Biochemist: The target is a response regulator from an Actinomycetes bacterium: MLYNSDEQKIVALVRDLLDASQLQVVFPKIEIINNAPDSALADFVIVNLEEFSDLIGEVRRLVPHAFILGYGPHGETEEAKKAAQAGADRVLPRSRFFRDPLSALARTT

The starting design is an 85-residue minibinder: MTVAERIVALDLTLQPLSKIAVDAIANGNPTIAPQAFDGMERALDLVYDVREENPGFYAEAQALYDKQKAIIDKRRKELKAFLGL

Computed backbone of the complex, before any changes:
Amino acid sequence: MLYNSDEQKIVALVRDLLDASQLQVVFPKIEIINNAPDSALADFVIVNLEEFSDLIGEVRRLVPHAFILGYGPHGETEEAKKAAQAGADRVLPRSRFFRDPLSALARTT
Amino acid sequence: MTVAERIVALDLTLQPLSKIAVDAIANGNPTIAPQAFDGMERALDLVYDVREENPGFYAEAQALYDKQKAIIDKRRKELKAFLGL
């Protein structure tokens, strides 16, 4: 499933100002949040793992059907494993994610 | 994203950061102003990387680099003036 801005909602747990700005350019309707979503209906949740990895489990519980993507400074196996165990569907290094964020949200296979 | 699309995206990325810096200066918020300048400097680093990685786009990336550096330098002068330095 590919992201479609007319039909799908993206929420991002990101505090870093450059990261947030890059996301807003690529996804003009993205909602940037700094706390666990209270009542957000989201099809995609992007998580800066350096800032909000501890919220992934809560996000999965609150939005059980969302595609959760975590990104971090490295593709470190331990960080990626912890994020996946908490409920992330995909984990990418920051540089790889920001090179093509649209491709990163493809939920297929 | 193509290299051309990446250059356009990086150009657009600086605008919100510059606005945050201007607003932080106006409000005297020492915490958010440094974060906004850090973001702008890192955005400039991304432009430098695009230039170095893509020789066929050197002129376009260099032009963006010069433009963004001028914006950053201007905002730093405005901050200094606001603080009476």

Where do they meet?

Structural biologist: The structures are predicted, and every binding outcome is computed from them rather than measured. The site is mostly helical. On binder helix 1, R6 hydrogen-bonds to target Q22, L12 rests on target V25, and T13 meets target S21 and Q22. Binder L17 covers target L17, L18 and S21, while I20 also reaches target L17. On binder helix 2, R42 pairs with target D16, and the backbone of binder M1 hydrogen-bonds to target D100.

Biochemist: What do the binder edits L12E and A43K do together?

Structural biologist: They are predicted to weaken binding greatly. L12 and A43 lie by target V25 and L18, respectively, and the variant has no reliable placement. Charges beside these nonpolar residues may be costly, though either edit could be responsible.

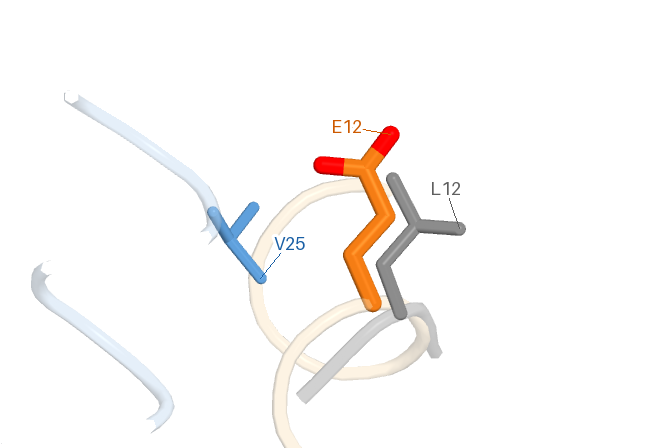
L12E overlaid on the parent pose near target V25, with the old side chain gray, the new one orange and target residues blue. Each close-up shows one of several predicted models, with close polar atoms joined by dashes; a bond that most other predictions lack is treated as absent in the text.

Biochemist: What about I20Q, on helix 1?

Structural biologist: It is predicted to be neutral. Glutamine lies against target L17 as isoleucine does, so this contact seems to tolerate a polar tip. Only improvements enter the parent sequence, so I20 stays.

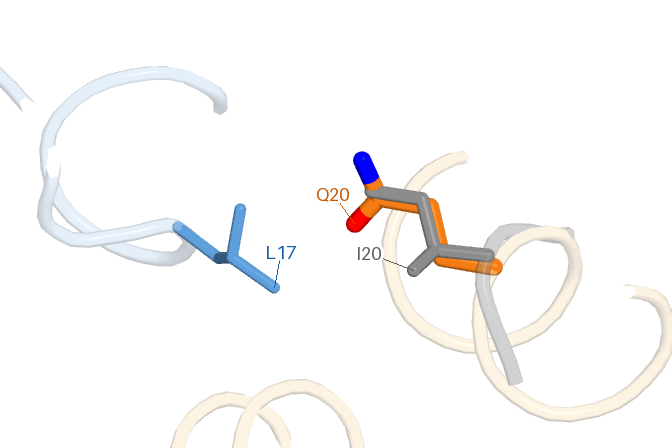
I20Q beside target L17.

Biochemist: And T13W?

Structural biologist: Predicted affinity decreases sharply. Threonine fits against target S21 and Q22, with a backbone hydrogen bond to S21. With tryptophan the binder cannot be placed with confidence, perhaps because the ring is too bulky.

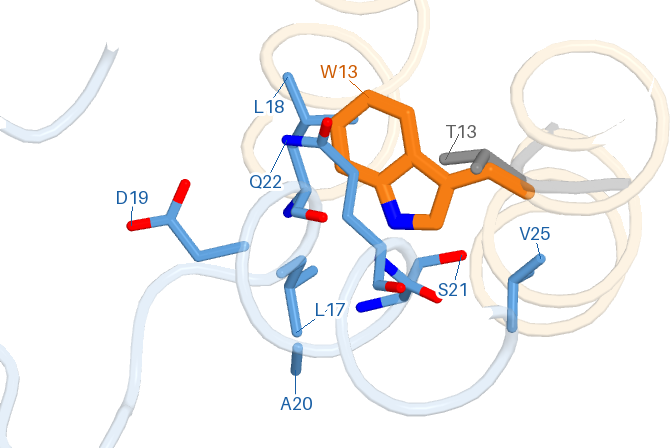
T13W on the parent pose, near target S21, Q22 and V25.

Biochemist: How does A9E fare, one turn earlier?

Structural biologist: It is predicted to be harmless, but isn't kept. Alanine only grazes target V25, whereas glutamate reaches across V25 and V26. The cost of charge near valines may offset the added contact.

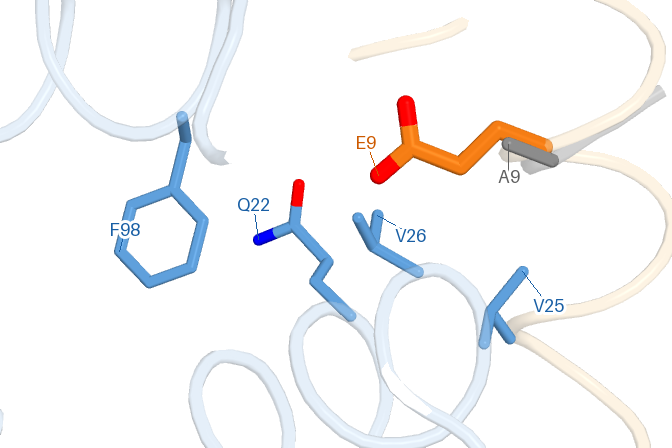
A9E with target Q22, V25, V26 and F98.

Biochemist: What of Q35L with E53V, both on helix 2?

Structural biologist: The pair is predicted to be very harmful. Q35 just brushes target L17, as E53 does target R99, yet the variant finds no convincing binding mode. Such faint contacts don't explain the loss.

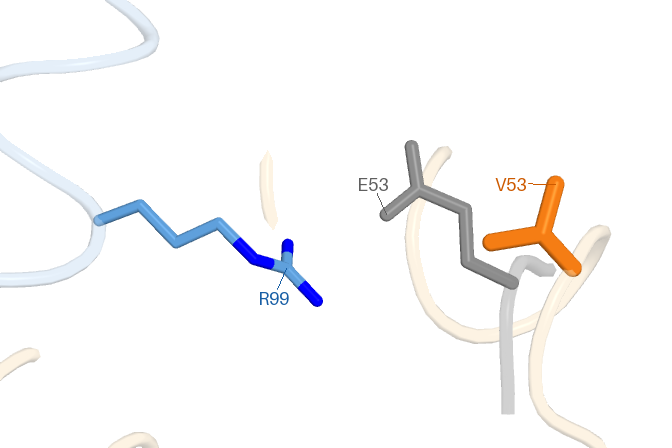
E53V on the parent pose, near target R99.

Biochemist: And L12G with A36I?

Structural biologist: They are predicted to impair binding severely, leaving the binder's position uncertain. Glycine removes the side chain lying on target V25, while isoleucine adds bulk where A36 skims target L17. Their effects can't be separated.

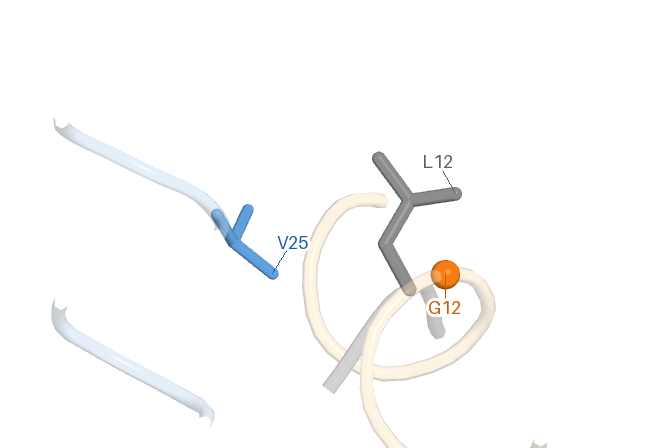
L12G on the parent pose, beside target V25.

Biochemist: What does R42N do?

Structural biologist: It is predicted to be strongly deleterious. Arginine forms a salt bridge with target D16 and leans on L18, despite the nearby positive charge of target R94. Asparagine, short and neutral, probably replaces neither interaction, and no dependable complex emerges.

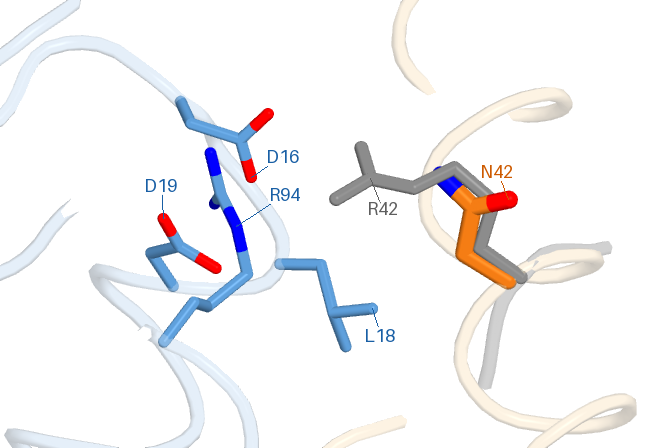
R42N on the parent pose, with target D16, L18 and R94.

Biochemist: And R42I together with G39I?

Structural biologist: Predicted affinity decreases steeply, with no clear docking. Isoleucine cannot keep the salt bridge to target D16, and a branched residue replacing G39 might crowd target L18, which the glycine just meets.

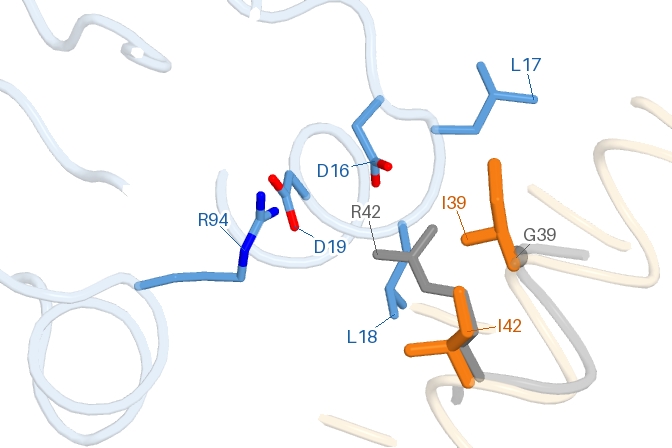
R42I and G39I on the parent pose, near target D16, L17 and L18.

Biochemist: What happens with L17A in the binder?

Structural biologist: It is predicted to weaken binding greatly. The leucine spans target L17, L18 and S21, and without it the binder has no settled position. Alanine is probably too small to cover that largely hydrophobic patch.

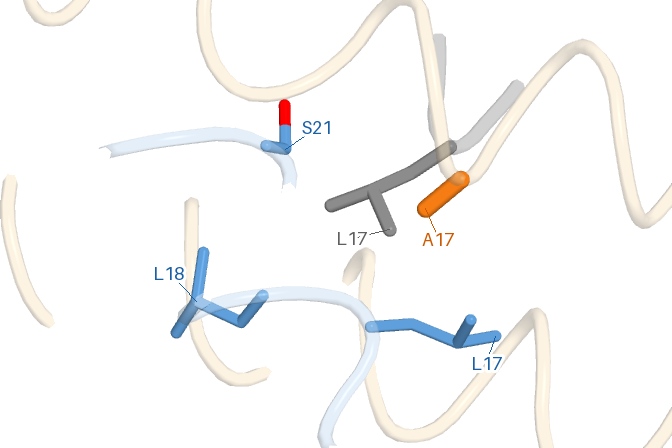
Binder L17A on the parent pose, facing target L17, L18 and S21.

Biochemist: How about R6L with A9Y?

Structural biologist: That variant is predicted to be very harmful, and its placement is unreliable. Leucine cannot make R6's hydrogen bond to target Q22, and tyrosine may fit poorly where A9 grazes target V25.

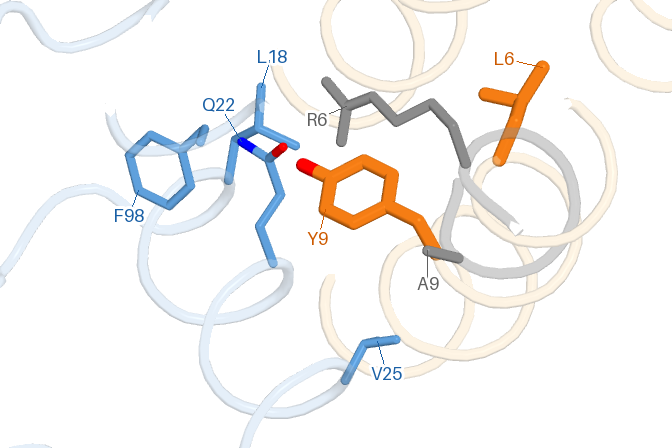
R6L and A9Y on the parent pose, near target Q22, V25 and F98.

Biochemist: And R6E with L17F?

Structural biologist: They are predicted to impair binding severely, with no trustworthy arrangement. One reverses the charge of the residue bonded to target Q22. The other puts a rigid ring against target L17 and L18, where leucine's shape may fit better.

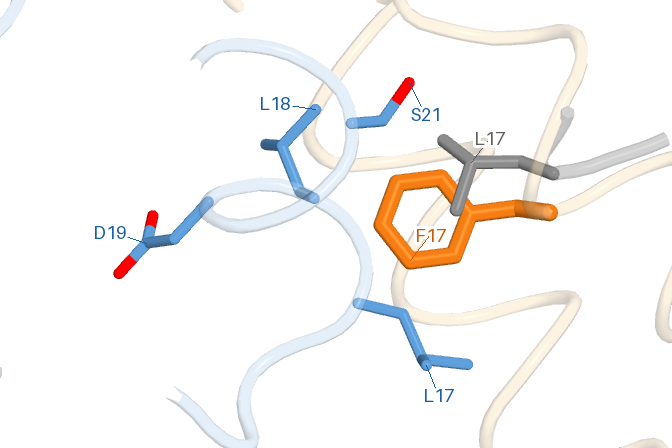
Binder L17F on the parent pose, near target L17, L18 and S21.

Biochemist: What about R6W with L46F?

Structural biologist: Predicted affinity decreases sharply. R6 bonds to target Q22, and L46 lightly meets target L18 and Q22. Two aromatic rings might overfill this region, although the variant's geometry is too uncertain to tell.

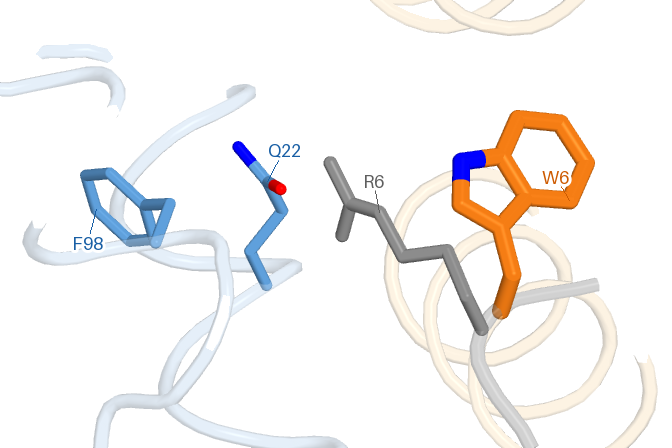
R6W on the parent pose, with target Q22 and F98.

Biochemist: Suppose L17F comes with A43V?

Structural biologist: This is predicted to be strongly deleterious, without a well-defined complex. Both edits enlarge side chains facing target L18, so crowding is plausible, but neither is isolated.

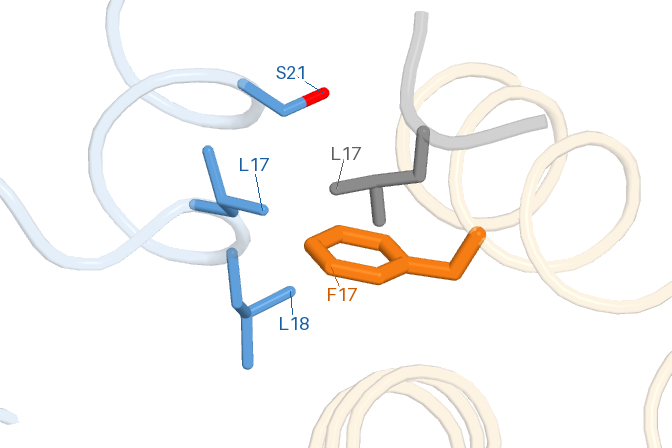
Binder L17F with target L17, L18 and S21.

Biochemist: And A43G alone?

Structural biologist: It is predicted to improve binding, and it joins the parent sequence. Glycine, like alanine, only skims target L18. Elsewhere, R6 loses its hydrogen bond to target Q22, and I20 eases off target L17. Removing a methyl group may let helix 2 settle differently, but the contacts don't explain the gain.

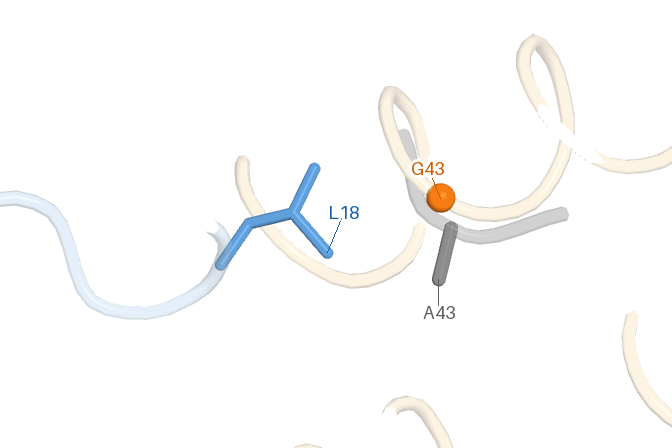
A43G beside target L18.

Biochemist: On that parent sequence, what do M1L and R6E do?

Structural biologist: They are predicted to weaken binding. M1, in the terminal loop, brushes target R99, D100 and P101, while R6 sits near the like-charged R99. Neither replacement holds a consistent contact, so any relief of repulsion seems insufficient.

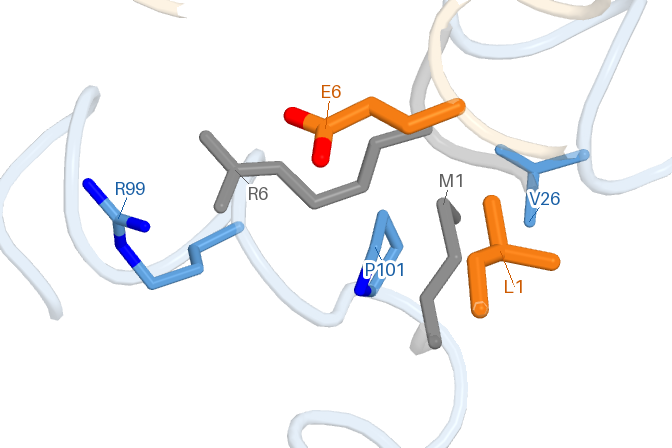
M1L and R6E with target V26, R99 and P101.

Biochemist: What about L17F with G43D?

Structural biologist: Predicted affinity decreases greatly, and the binder's placement becomes doubtful. Phenylalanine replaces the leucine on target L17 and L18, while aspartate brings bulk and charge beside L18. Either could disturb this nonpolar contact.

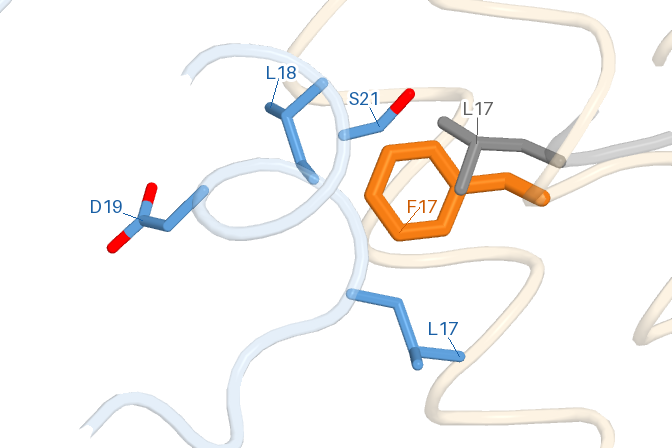
Binder L17F on the parent pose, by target L17, L18, D19 and S21.

Biochemist: And P16I with P34K?

Structural biologist: They are predicted to strengthen binding, and both enter the parent sequence. I16 rests against target S21, which proline hardly reaches, while position 34 makes no lasting contact either way. Binder L17 gains contact with target S21, and Q35 with target L17, though T13 loses its backbone hydrogen bond. Replacing prolines may regularize both helices, so either edit could contribute.

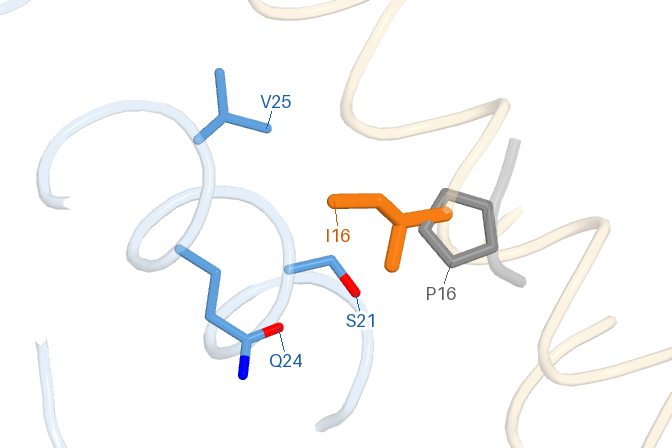
P16I with target S21, Q24 and V25.

Biochemist: How does I20Q fare with Q35K?

Structural biologist: The pair is predicted to be very harmful. Position 20 still grazes target L17 and S21, and position 35 still lies on target L17, so the contacts offer little explanation. I20Q's earlier neutrality casts suspicion on the lysine's charge, but the parent sequence has since changed.

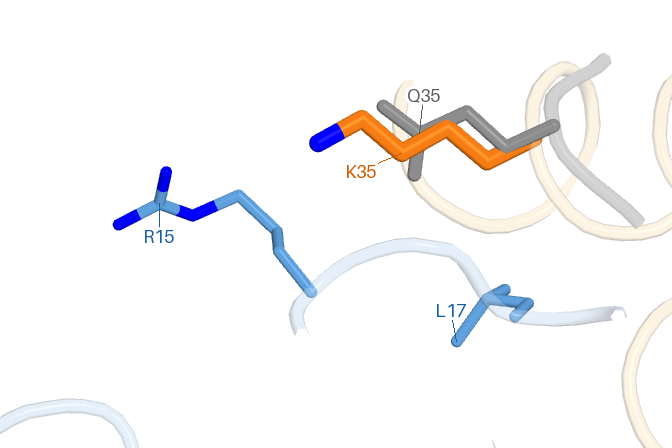
Q35K with target R15 and L17.

Biochemist: And L12K with L46N?

Structural biologist: Together they are predicted to be neutral, and they aren't kept. Lysine preserves the contact with target V25, presumably through its hydrocarbon stem. L46 now sits against target L18, whereas asparagine only brushes L18 and Q22.

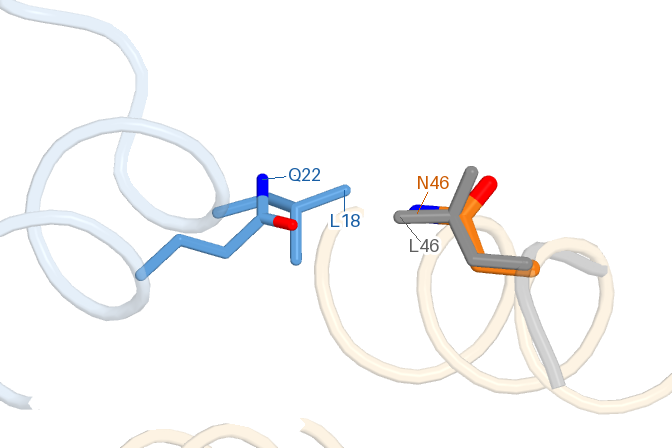
L46N with target L18 and Q22.

Biochemist: Which design is best overall?

Structural biologist: The one carrying P16I, P34K and A43G, whose predicted binding is far better than the starting design's: MTVAERIVALDLTLQILSKIAVDAIANGNPTIAKQAFDGMERGLDLVYDVREENPGFYAEAQALYDKQKAIIDKRRKELKAFLGL

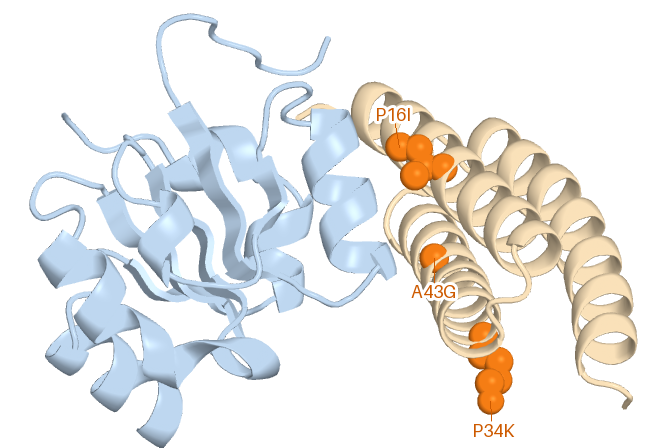
The final complex, with the target pale blue, the binder pale orange and side chains that differ from the start as orange spheres.

Biochemist: So what does this target want from a binder?

Structural biologist: The predictions favor a close fit over target L17, L18, S21 and Q22, with a salt bridge alongside. Single edits support leucine at binder position 17, a compact threonine at 13, arginine at 42 to reach target D16, and glycine at 43. I16 and K34 are favored as a pair. Binder Q35 and L46 add contact with the target leucines, and L12 with target V25. In the final model, binder M1 hydrogen-bonds to target D100, and R6 to the backbone of target F98.

There is some latitude for A9E, I20Q alone, or L12K with L46N. The predictions disfavor alanine at binder position 17, tryptophan at 13 and losing R42. Less certainly, since the evidence comes from paired edits, they disfavor replacing R6 or Q35, phenylalanine at 17, and added bulk or charge at 36, 39 and 43, where small residues face the target's leucines.